# Reading an antibody interface with a DUF1902 protein

The starting design is an antibody Fv modelled against a DUF1902 domain-containing protein from Hyphomicrobiales. Every structure and binding effect described here is computed, not measured.

Target sequence: MIRHAVIRCAWDNDAGVWFVQETDIPGLMTEAPTLDALRRKLPIMIRDLDAFASGTEVELDLIAHAHERIRFEAA

Starting design: VH: QVQLVQSGAEVKKPGSSVKVSCKASGGTLSDFKYHWVRQAPGQGLEWMGGINPFWDIADYNQRFKGRVTITADESTSTAYMELSSLRSEDTAVYYCARAGPNPLTVRVMLYWGQGTLVTVSS VL: DIVMTQTPLSLSVTPGQPASISCRSSQSLLDSYDLYTLHWYLQKPGQSPQLLIYFASNRASGVPDRFSGSGSGTDFTLKISRVEAEDVGVYYCMQKRQGQSTFGQGTKLEIK

A model of the two together, with the target as the first chain:
């Protein structure tokens, strides 16, 4: 049986990082300056939470959302 | 208030199996990891394994692999530990424990049951 | 496997005097959260174990401030600044790294 875990990431404008906002994995808290850097951290950080037994296959549904406001000005 | 109430003491013959229950209150069973720890008479504590009921995934101390099965039943808010092929050295008090609710304590055995004495004798 | 070694295995302490218990691991207990995954438990006579210190230095709720934990890497210490009669029991360190959970042998604390 393959388990699916959802990890919702958001952008923090003040800190300049993507952070784990909401997840099915209790205790997972981390951030990184890029989504790729965040994705690379997740396996070892999840393992350190002891959420899954050794040898368990888990699919991570990484969902990222960013909001940006843009103002255009006349020259 | 979190409370873990374990089943009563048992006397078993060698070669048989025992299943100890741990009924949890003060939270939803699937929100927390549960652990089993045993203590032989006059001896120290030994971690046997644990289960994350949300994922229905158990993890075991390799010294018990093949003999211990840890399960959880959400409908009765009860975790179980079954130990098979019992030997006299399996005589011990068996404790269940639950993780805490906070980001740091979720990784720690915070609440403990009262213990269940299992005696294996011919 | 990570081996946990506690010293001493037994302590006899005059009330009001300090006590110190050492726990050493065969490998570093630092994890990816920059936490040392080393916890201390007390089992009072006839009782279930209770958490005293988690992640090397954090006191559990309700634990008196005379208990303190310290250490890093592979070497950790539990200190009791002033031992009281209610502190008798067996103290265990416990590590939890990457799916392995191991208790030390225990340190029995008695009052002289």
């Amino acid at each position: 049986m393959i388990r699916h875990a959802v990890i919702r990431c958001a952008w923090d404008n003040d800190a300049g990082v993507w952070f784990v906002q909401e997840t099915d994995i209790p205790g997972l808290m981390t951030e990184a300056p890029t989504l790729d850097a965040l994705r690379r951290k997740l396996p070892i950080m999840i393992r350190d939470l002891d959420a899954f037994a050794s040898g368990t296959e888990v699919e991570l549904d990484l969902i990222a959302h960013a909001h940006e406001r843009i103002r255009f000005e006349a020259a | 208030q979190v409370q873990l109430v374990q089943s009563g003491a048992e006397v078993k013959k060698p070669g048989s199996s025992v299943k100890v229950s741990c009924k949890a209150s003060g939270g939803t069973l699937s929100d927390f990891k549960y652990h089993w720890v045993r203590q032989a008479p006059g001896q120290g504590l030994e971690w046997m394994g644990g289960i994350n009921p949300f994922w229905d995934i158990a993890d075991y101390n390799q010294r018990f692999k093949g003999r211990v099965t840890i399960t959880a039943d959400e409908s009765t808010s009860t975790a179980y530990m079954e130990l098979s092929s019992l030997r006299s050295e399996d005589t011990a008090v068996y404790y269940c424990a639950r993780a805490g609710p906070n980001p740091l304590t979720v990784r720690v055995m915070l609440y403990w049951g009262q213990g269940t004495l299992v005696t294996v004798s011919s | 496997d990570i081996v946990m070694t506690q010293t001493p295995l037994s302590l006899s302490v005059t009330p009001g005097q300090p006590a110190s218990i050492s726990c050493r691991s065969s490998q570093s207990l630092l994890d990816s959260y920059d936490l040392y995954t080393l916890h201390w438990y007390l089992q009072k006579p006839g009782q279930s174990p209770q958490l005293l210190i988690y992640f090397a230095s954090n006191r559990a709720s309700g634990v008196p401030d005379r208990f303190s934990g310290s250490g890093s890497g592979t070497d950790f210490t539990l200190k009791i600044s002033r031992v009281e009669a209610e502190d008798v029991g067996v103290y265990y360190c416990m590590q939890k790294r990457q799916g392995q959970s191991t208790f030390g042998q225990g340190t029995k604390l008695e009052i002289k």

Binder residues carry H: or L: for the heavy or light chain, and target residues have no prefix. Numbering is sequential along each chain.

In CDR-H2, H:W55 lies against R3, H4, A5, D24 and F52. The light chain meets the helix bearing D48, where L:S32 forms hydrogen bonds, L:R97 makes a salt bridge and L:D31 sits close despite its like charge. Just beyond, D50 pairs with L:K96.

1. Relative to the starting design, our first reference, L:S32L/L:K96D makes a far poorer predicted binder. Originally, L:S32 touches I44 and hydrogen-bonds to D48, while L:K96 balances the charge of D50. The variant has no reliable pose. Leucine lacks the hydroxyl and aspartate would face another acid, so either substitution could be responsible.

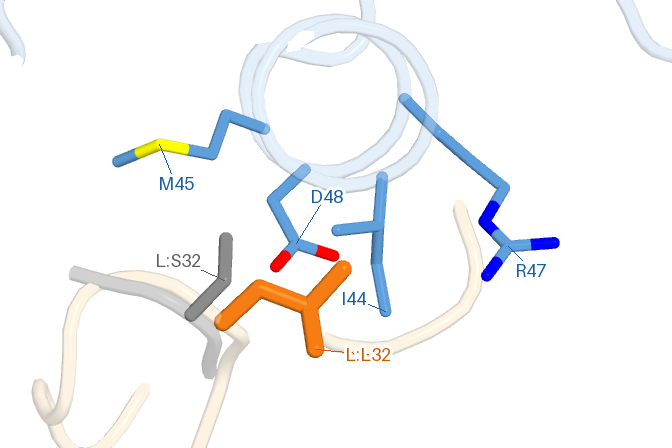
L:S32L laid onto the reference pose, with the old side chain gray, the new one orange, and target I44, M45, R47 and D48 blue. Dashes in these pictures mark polar contacts in a single prediction; the text goes by what most predictions agree on, which may be fewer bonds.

2. The modelled grip of the H:I57T variant tightens. In CDR-H2, isoleucine rests against R3, F52 and A53. Threonine touches A53 and T56 and hydrogen-bonds to the A53 backbone, while H:D59 gains a bond to the S54 backbone. A small polar side chain seems to suit this loop's available backbone groups. The variant becomes the reference.

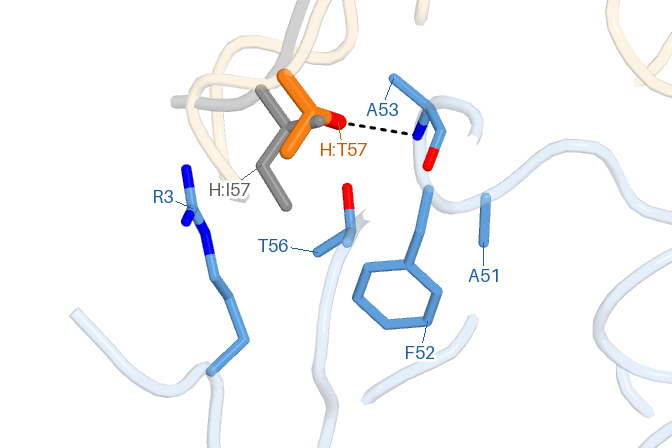
H:I57T with target R3, F52, A53 and T56.

3. Predicted affinity for L:D31S drops steeply. Removing this CDR-L1 acid from beside D48 might be expected to relieve repulsion, yet the variant cannot be placed with confidence. The contacts do not explain the loss.

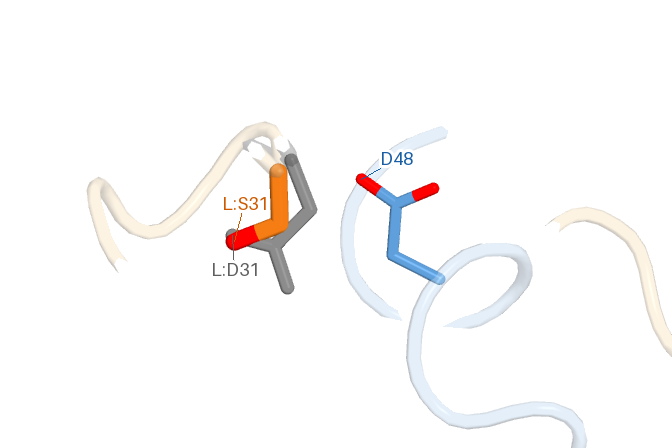
L:D31S laid onto the reference pose beside target D48.

4. The computed effect of H:D31N/H:D59M on binding is unfavorable. Position H:31, in CDR-H1, has no steady contact either way. Methionine at H:59 keeps A53 and reaches D50 but gives up the S54 hydrogen bond, and H:T57 loses its hold on A53 and T56. Those losses may matter, though this step cannot separate the substitutions.

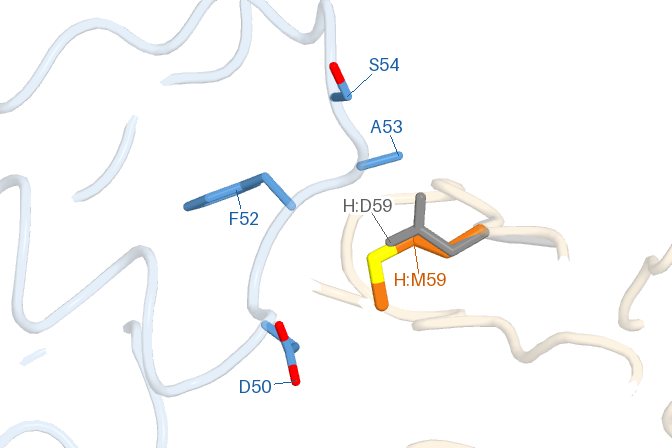
H:D59M with target D50, F52, A53 and S54.

5. Against the reference, H:W55L/L:K96H gives a much weaker predicted binder. No dependable pose emerges. Leucine probably cannot cover the broad patch that tryptophan spans from R3 to F52, and a mostly neutral histidine would poorly replace lysine's salt bridge to D50. Either loss might suffice.

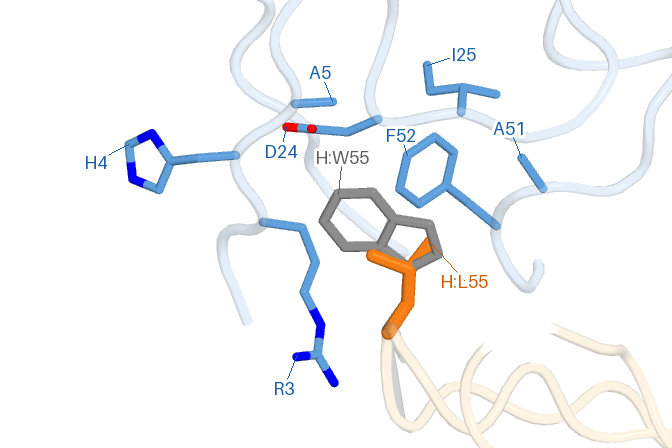
H:W55L with target R3, H4, A5, D24 and F52.

6. With H:R107H, the predicted grip loosens sharply. This CDR-H3 arginine lies along D48 and L49 and hydrogen-bonds to the D48 backbone. Histidine leaves the pose uncertain, perhaps because it is too short to reach the end of the helix.

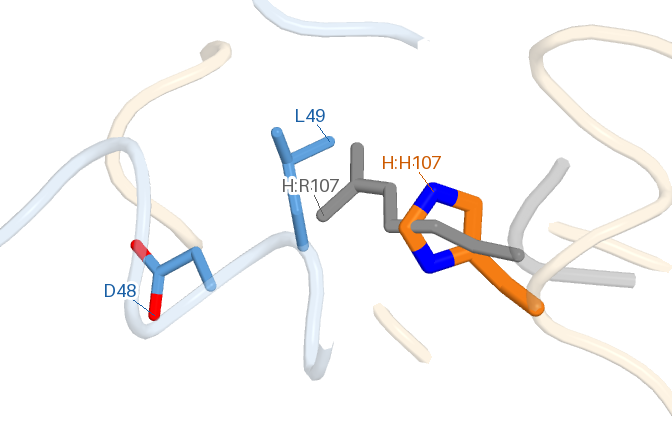
H:R107H with target D48 and L49.

7. Predicted affinity for H:V106G stays about the same. The CDR-H3 valine only grazes P26 and G27, and glycine makes no lasting contact. H:P103 picks up G27 while H:R107 loses L49. The valine appears to contribute little, and the reference stands.

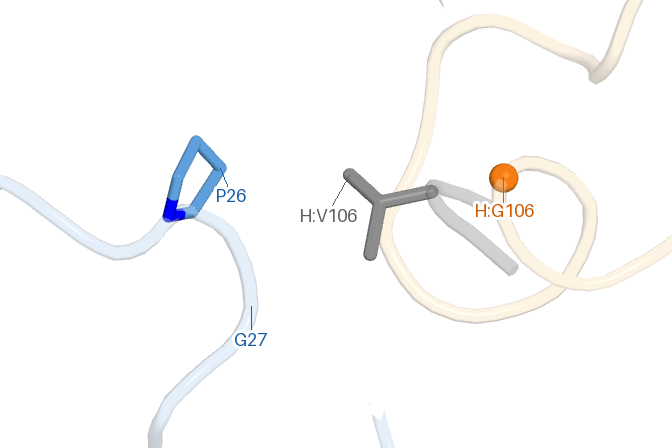
H:V106G with target P26 and G27.

8. The modelled effect of H:N52I/H:P103W is strongly unfavorable. In the reference, H:N52 hydrogen-bonds to the A51 backbone and H:P103 sits against M29. The variant finds no convincing pose. Isoleucine's side chain cannot make that bond, and tryptophan may crowd the interface or reshape CDR-H3.

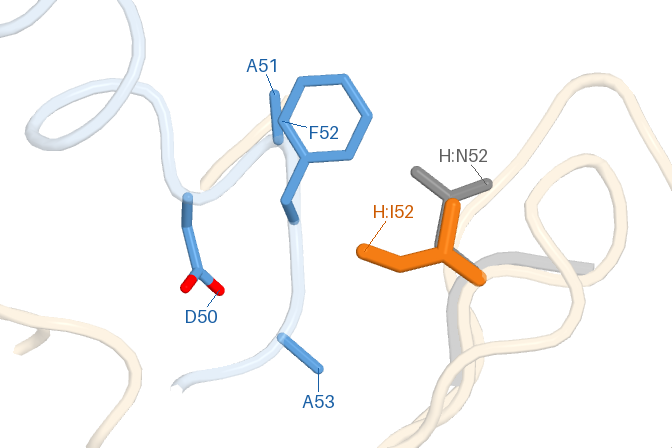
H:N52I with target D50, A51, F52 and A53.

9. Relative to the reference, H:F54R/H:D59M/H:N102D makes a better predicted binder. In CDR-H2, arginine reaches D24, where phenylalanine had no steady partner. Methionine again trades the S54 bond for contact with D50, and H:T57 again lets go of A53 and T56. Position H:102 has no steady contact before or after. A positive charge near D24 is a plausible benefit, but it is not tested alone. All three substitutions are carried forward.

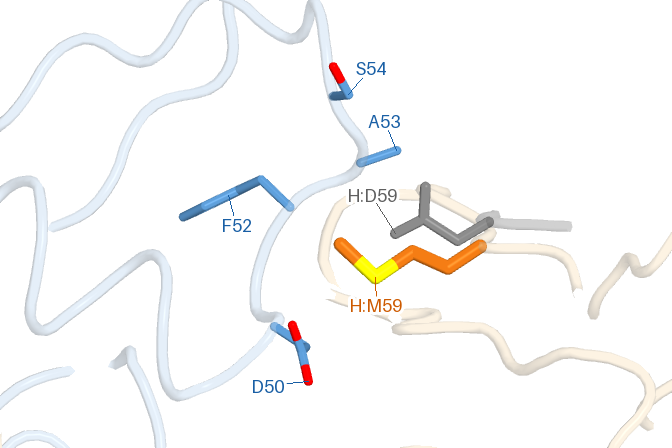
H:D59M with target D50, F52, A53 and S54.

10. The computed grip of H:D31N/L:N58Y neither tightens nor loosens appreciably. Position H:31 loses a faint touch on P26, and L:58, in CDR-L2, engages the target with neither side chain. Little changes at the interface, and neither substitution is kept.

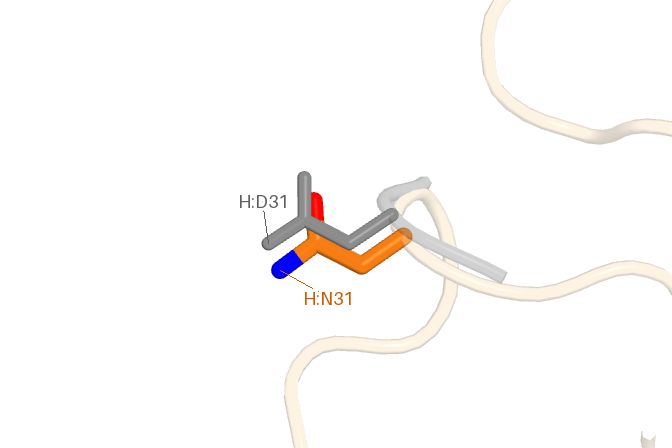
H:D31N, with no target residue close enough to draw.

11. Predicted affinity for H:R54K/H:M59D is essentially unchanged. Lysine still contacts D24 and adds a hydrogen bond to its backbone. Aspartate recovers the S54 bond, H:T57 regains A53, and H:K33 now leans on D50. These look like comparable ways of holding the same loops, although opposing effects could cancel. The reference stays.

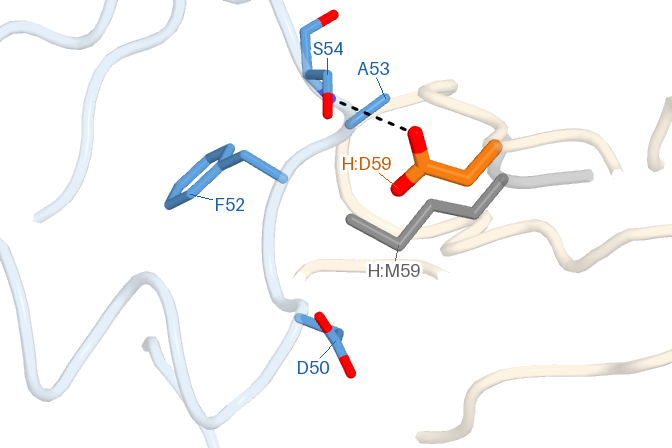
H:M59D with target D50, F52, A53 and S54.

12. For H:V106L/L:D31K, the computed effect on binding is severely unfavorable. The reference valine contacts P26 and the aspartate contacts D48, while the variant has no trustworthy pose. Lysine might seem the natural partner for D48, but step 3 suggests that losing L:D31 is costly in itself. The bulkier leucine could also contribute.

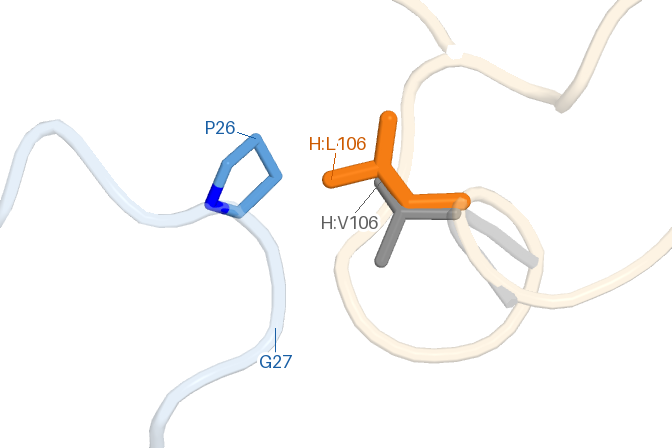
H:V106L laid onto the reference pose beside target P26 and G27.

13. Compared with the reference, L:D31N is a far poorer predicted binder. Asparagine keeps nearly the shape that aspartate presents to D48, yet the pose becomes unreliable. The carboxylate itself may matter, perhaps by organizing CDR-L1, though the target contacts cannot show this.

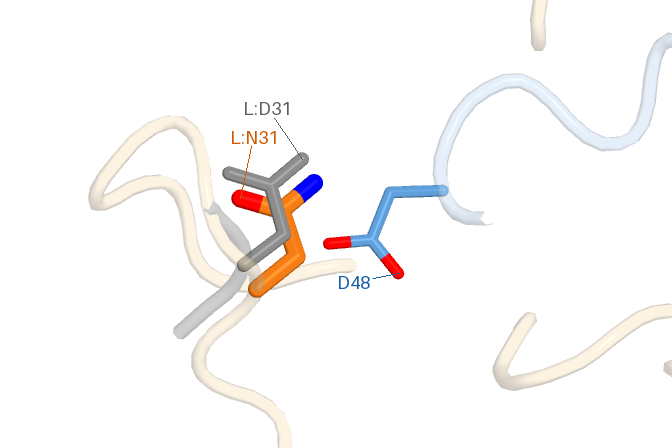
L:D31N with target D48.

14. The modelled grip of L:G99R loosens. The CDR-L3 glycine hydrogen-bonds through its backbone to D50. Arginine touches S54 instead, and L:K96 loses its packing against D50. A large side chain here seems to disturb the close fit around that acid.

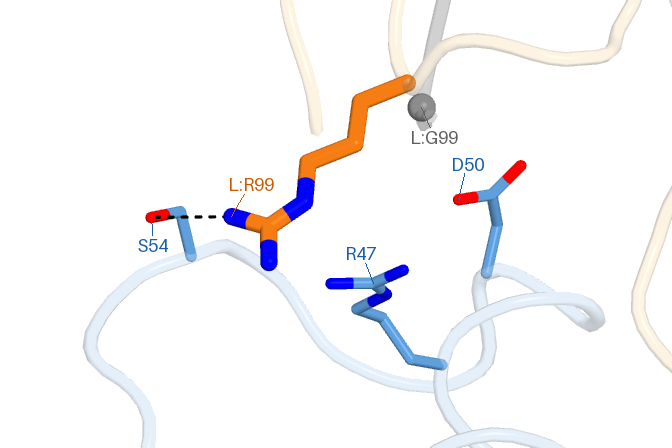
L:G99R with target R47, D50 and S54.

15. Predicted affinity for H:D31N alone holds roughly level. Aspartate and asparagine both just brush P26, so the charge appears unimportant in this setting. The substitution is not adopted here.

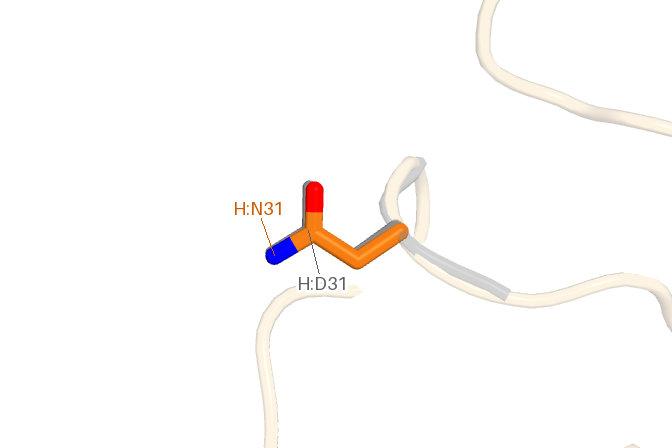
H:D31N, with no target residue near enough to show.

16. The computed effect of H:D31N/H:Y34F is favorable. Asparagine now settles against P26 and hydrogen-bonds to the D24 backbone, while H:34 has no steady target contact as either residue. H:T57 regains its A53 bond, H:N52 loses its A51 bond, and H:R54 loses its packing against D24. Since H:D31N alone is neutral, H:Y34F appears to matter, by itself or in partnership, possibly by repositioning CDR-H1. Both enter the reference.

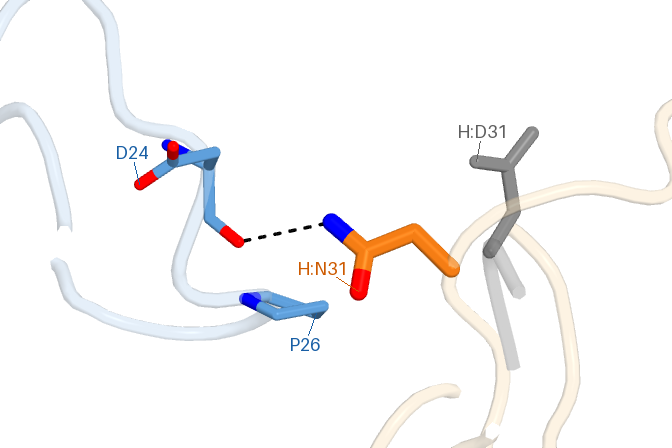
H:D31N with target D24 and P26.

17. Relative to the new reference, H:T57Y/L:D31Y/L:S32F makes a much poorer predicted binder. Aromatic rings replace small polar side chains that meet R3, A53 and D48, and no credible pose remains. Crowding and lost hydrogen bonds are plausible causes, though replacing L:D31 could be enough.

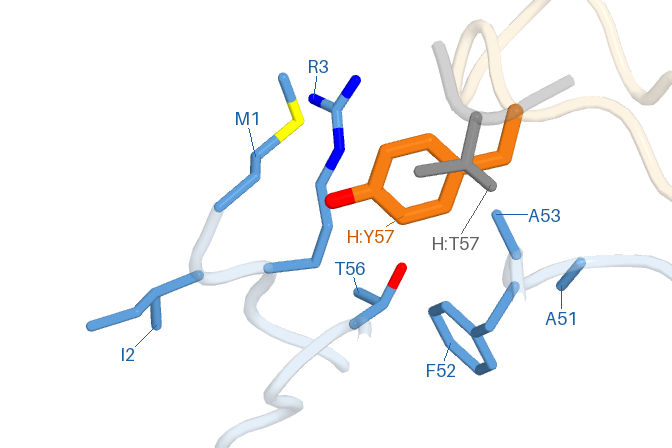
H:T57Y with target R3, A51, F52, A53 and T56.

The best design is the reference from step 16, carrying H:D31N/H:Y34F/H:F54R/H:I57T/H:D59M/H:N102D. It is predicted to bind far better than the start, with a confidently modelled interface in which H:R54 forms a salt bridge to D24.

Final design: VH: QVQLVQSGAEVKKPGSSVKVSCKASGGTLSNFKFHWVRQAPGQGLEWMGGINPRWDTAMYNQRFKGRVTITADESTSTAYMELSSLRSEDTAVYYCARAGPDPLTVRVMLYWGQGTLVTVSS VL: DIVMTQTPLSLSVTPGQPASISCRSSQSLLDSYDLYTLHWYLQKPGQSPQLLIYFASNRASGVPDRFSGSGSGTDFTLKISRVEAEDVGVYYCMQKRQGQSTFGQGTKLEIK

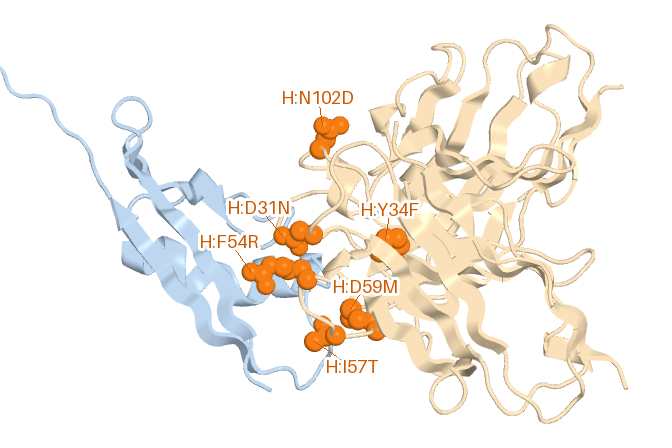
The final complex, with the target pale blue, the binder pale orange and side chains that differ from the start as orange spheres.

The predictions favor a binder that preserves the polar contacts around D48 and D50. That means aspartate at L:31, a long arginine at H:107 and glycine at L:99, each supported by a single substitution. Combined substitutions also argue, less directly, for keeping the hydroxyl of L:S32, the charge of L:K96, the broad ring of H:W55 across the target's strand, and H:N52 and H:P103.

Predicted gains come from the heavy chain. Threonine at H:57 suits the A53 backbone, and the better combinations bring a basic residue at H:54 toward D24 and pair H:N31 with H:F34. Position H:59 accepts aspartate or methionine depending on context, and H:106 can lose its side chain. The predictions disfavor bulk at the small residues facing D48 and D50, and every tested replacement of L:D31, however awkward its charge looks.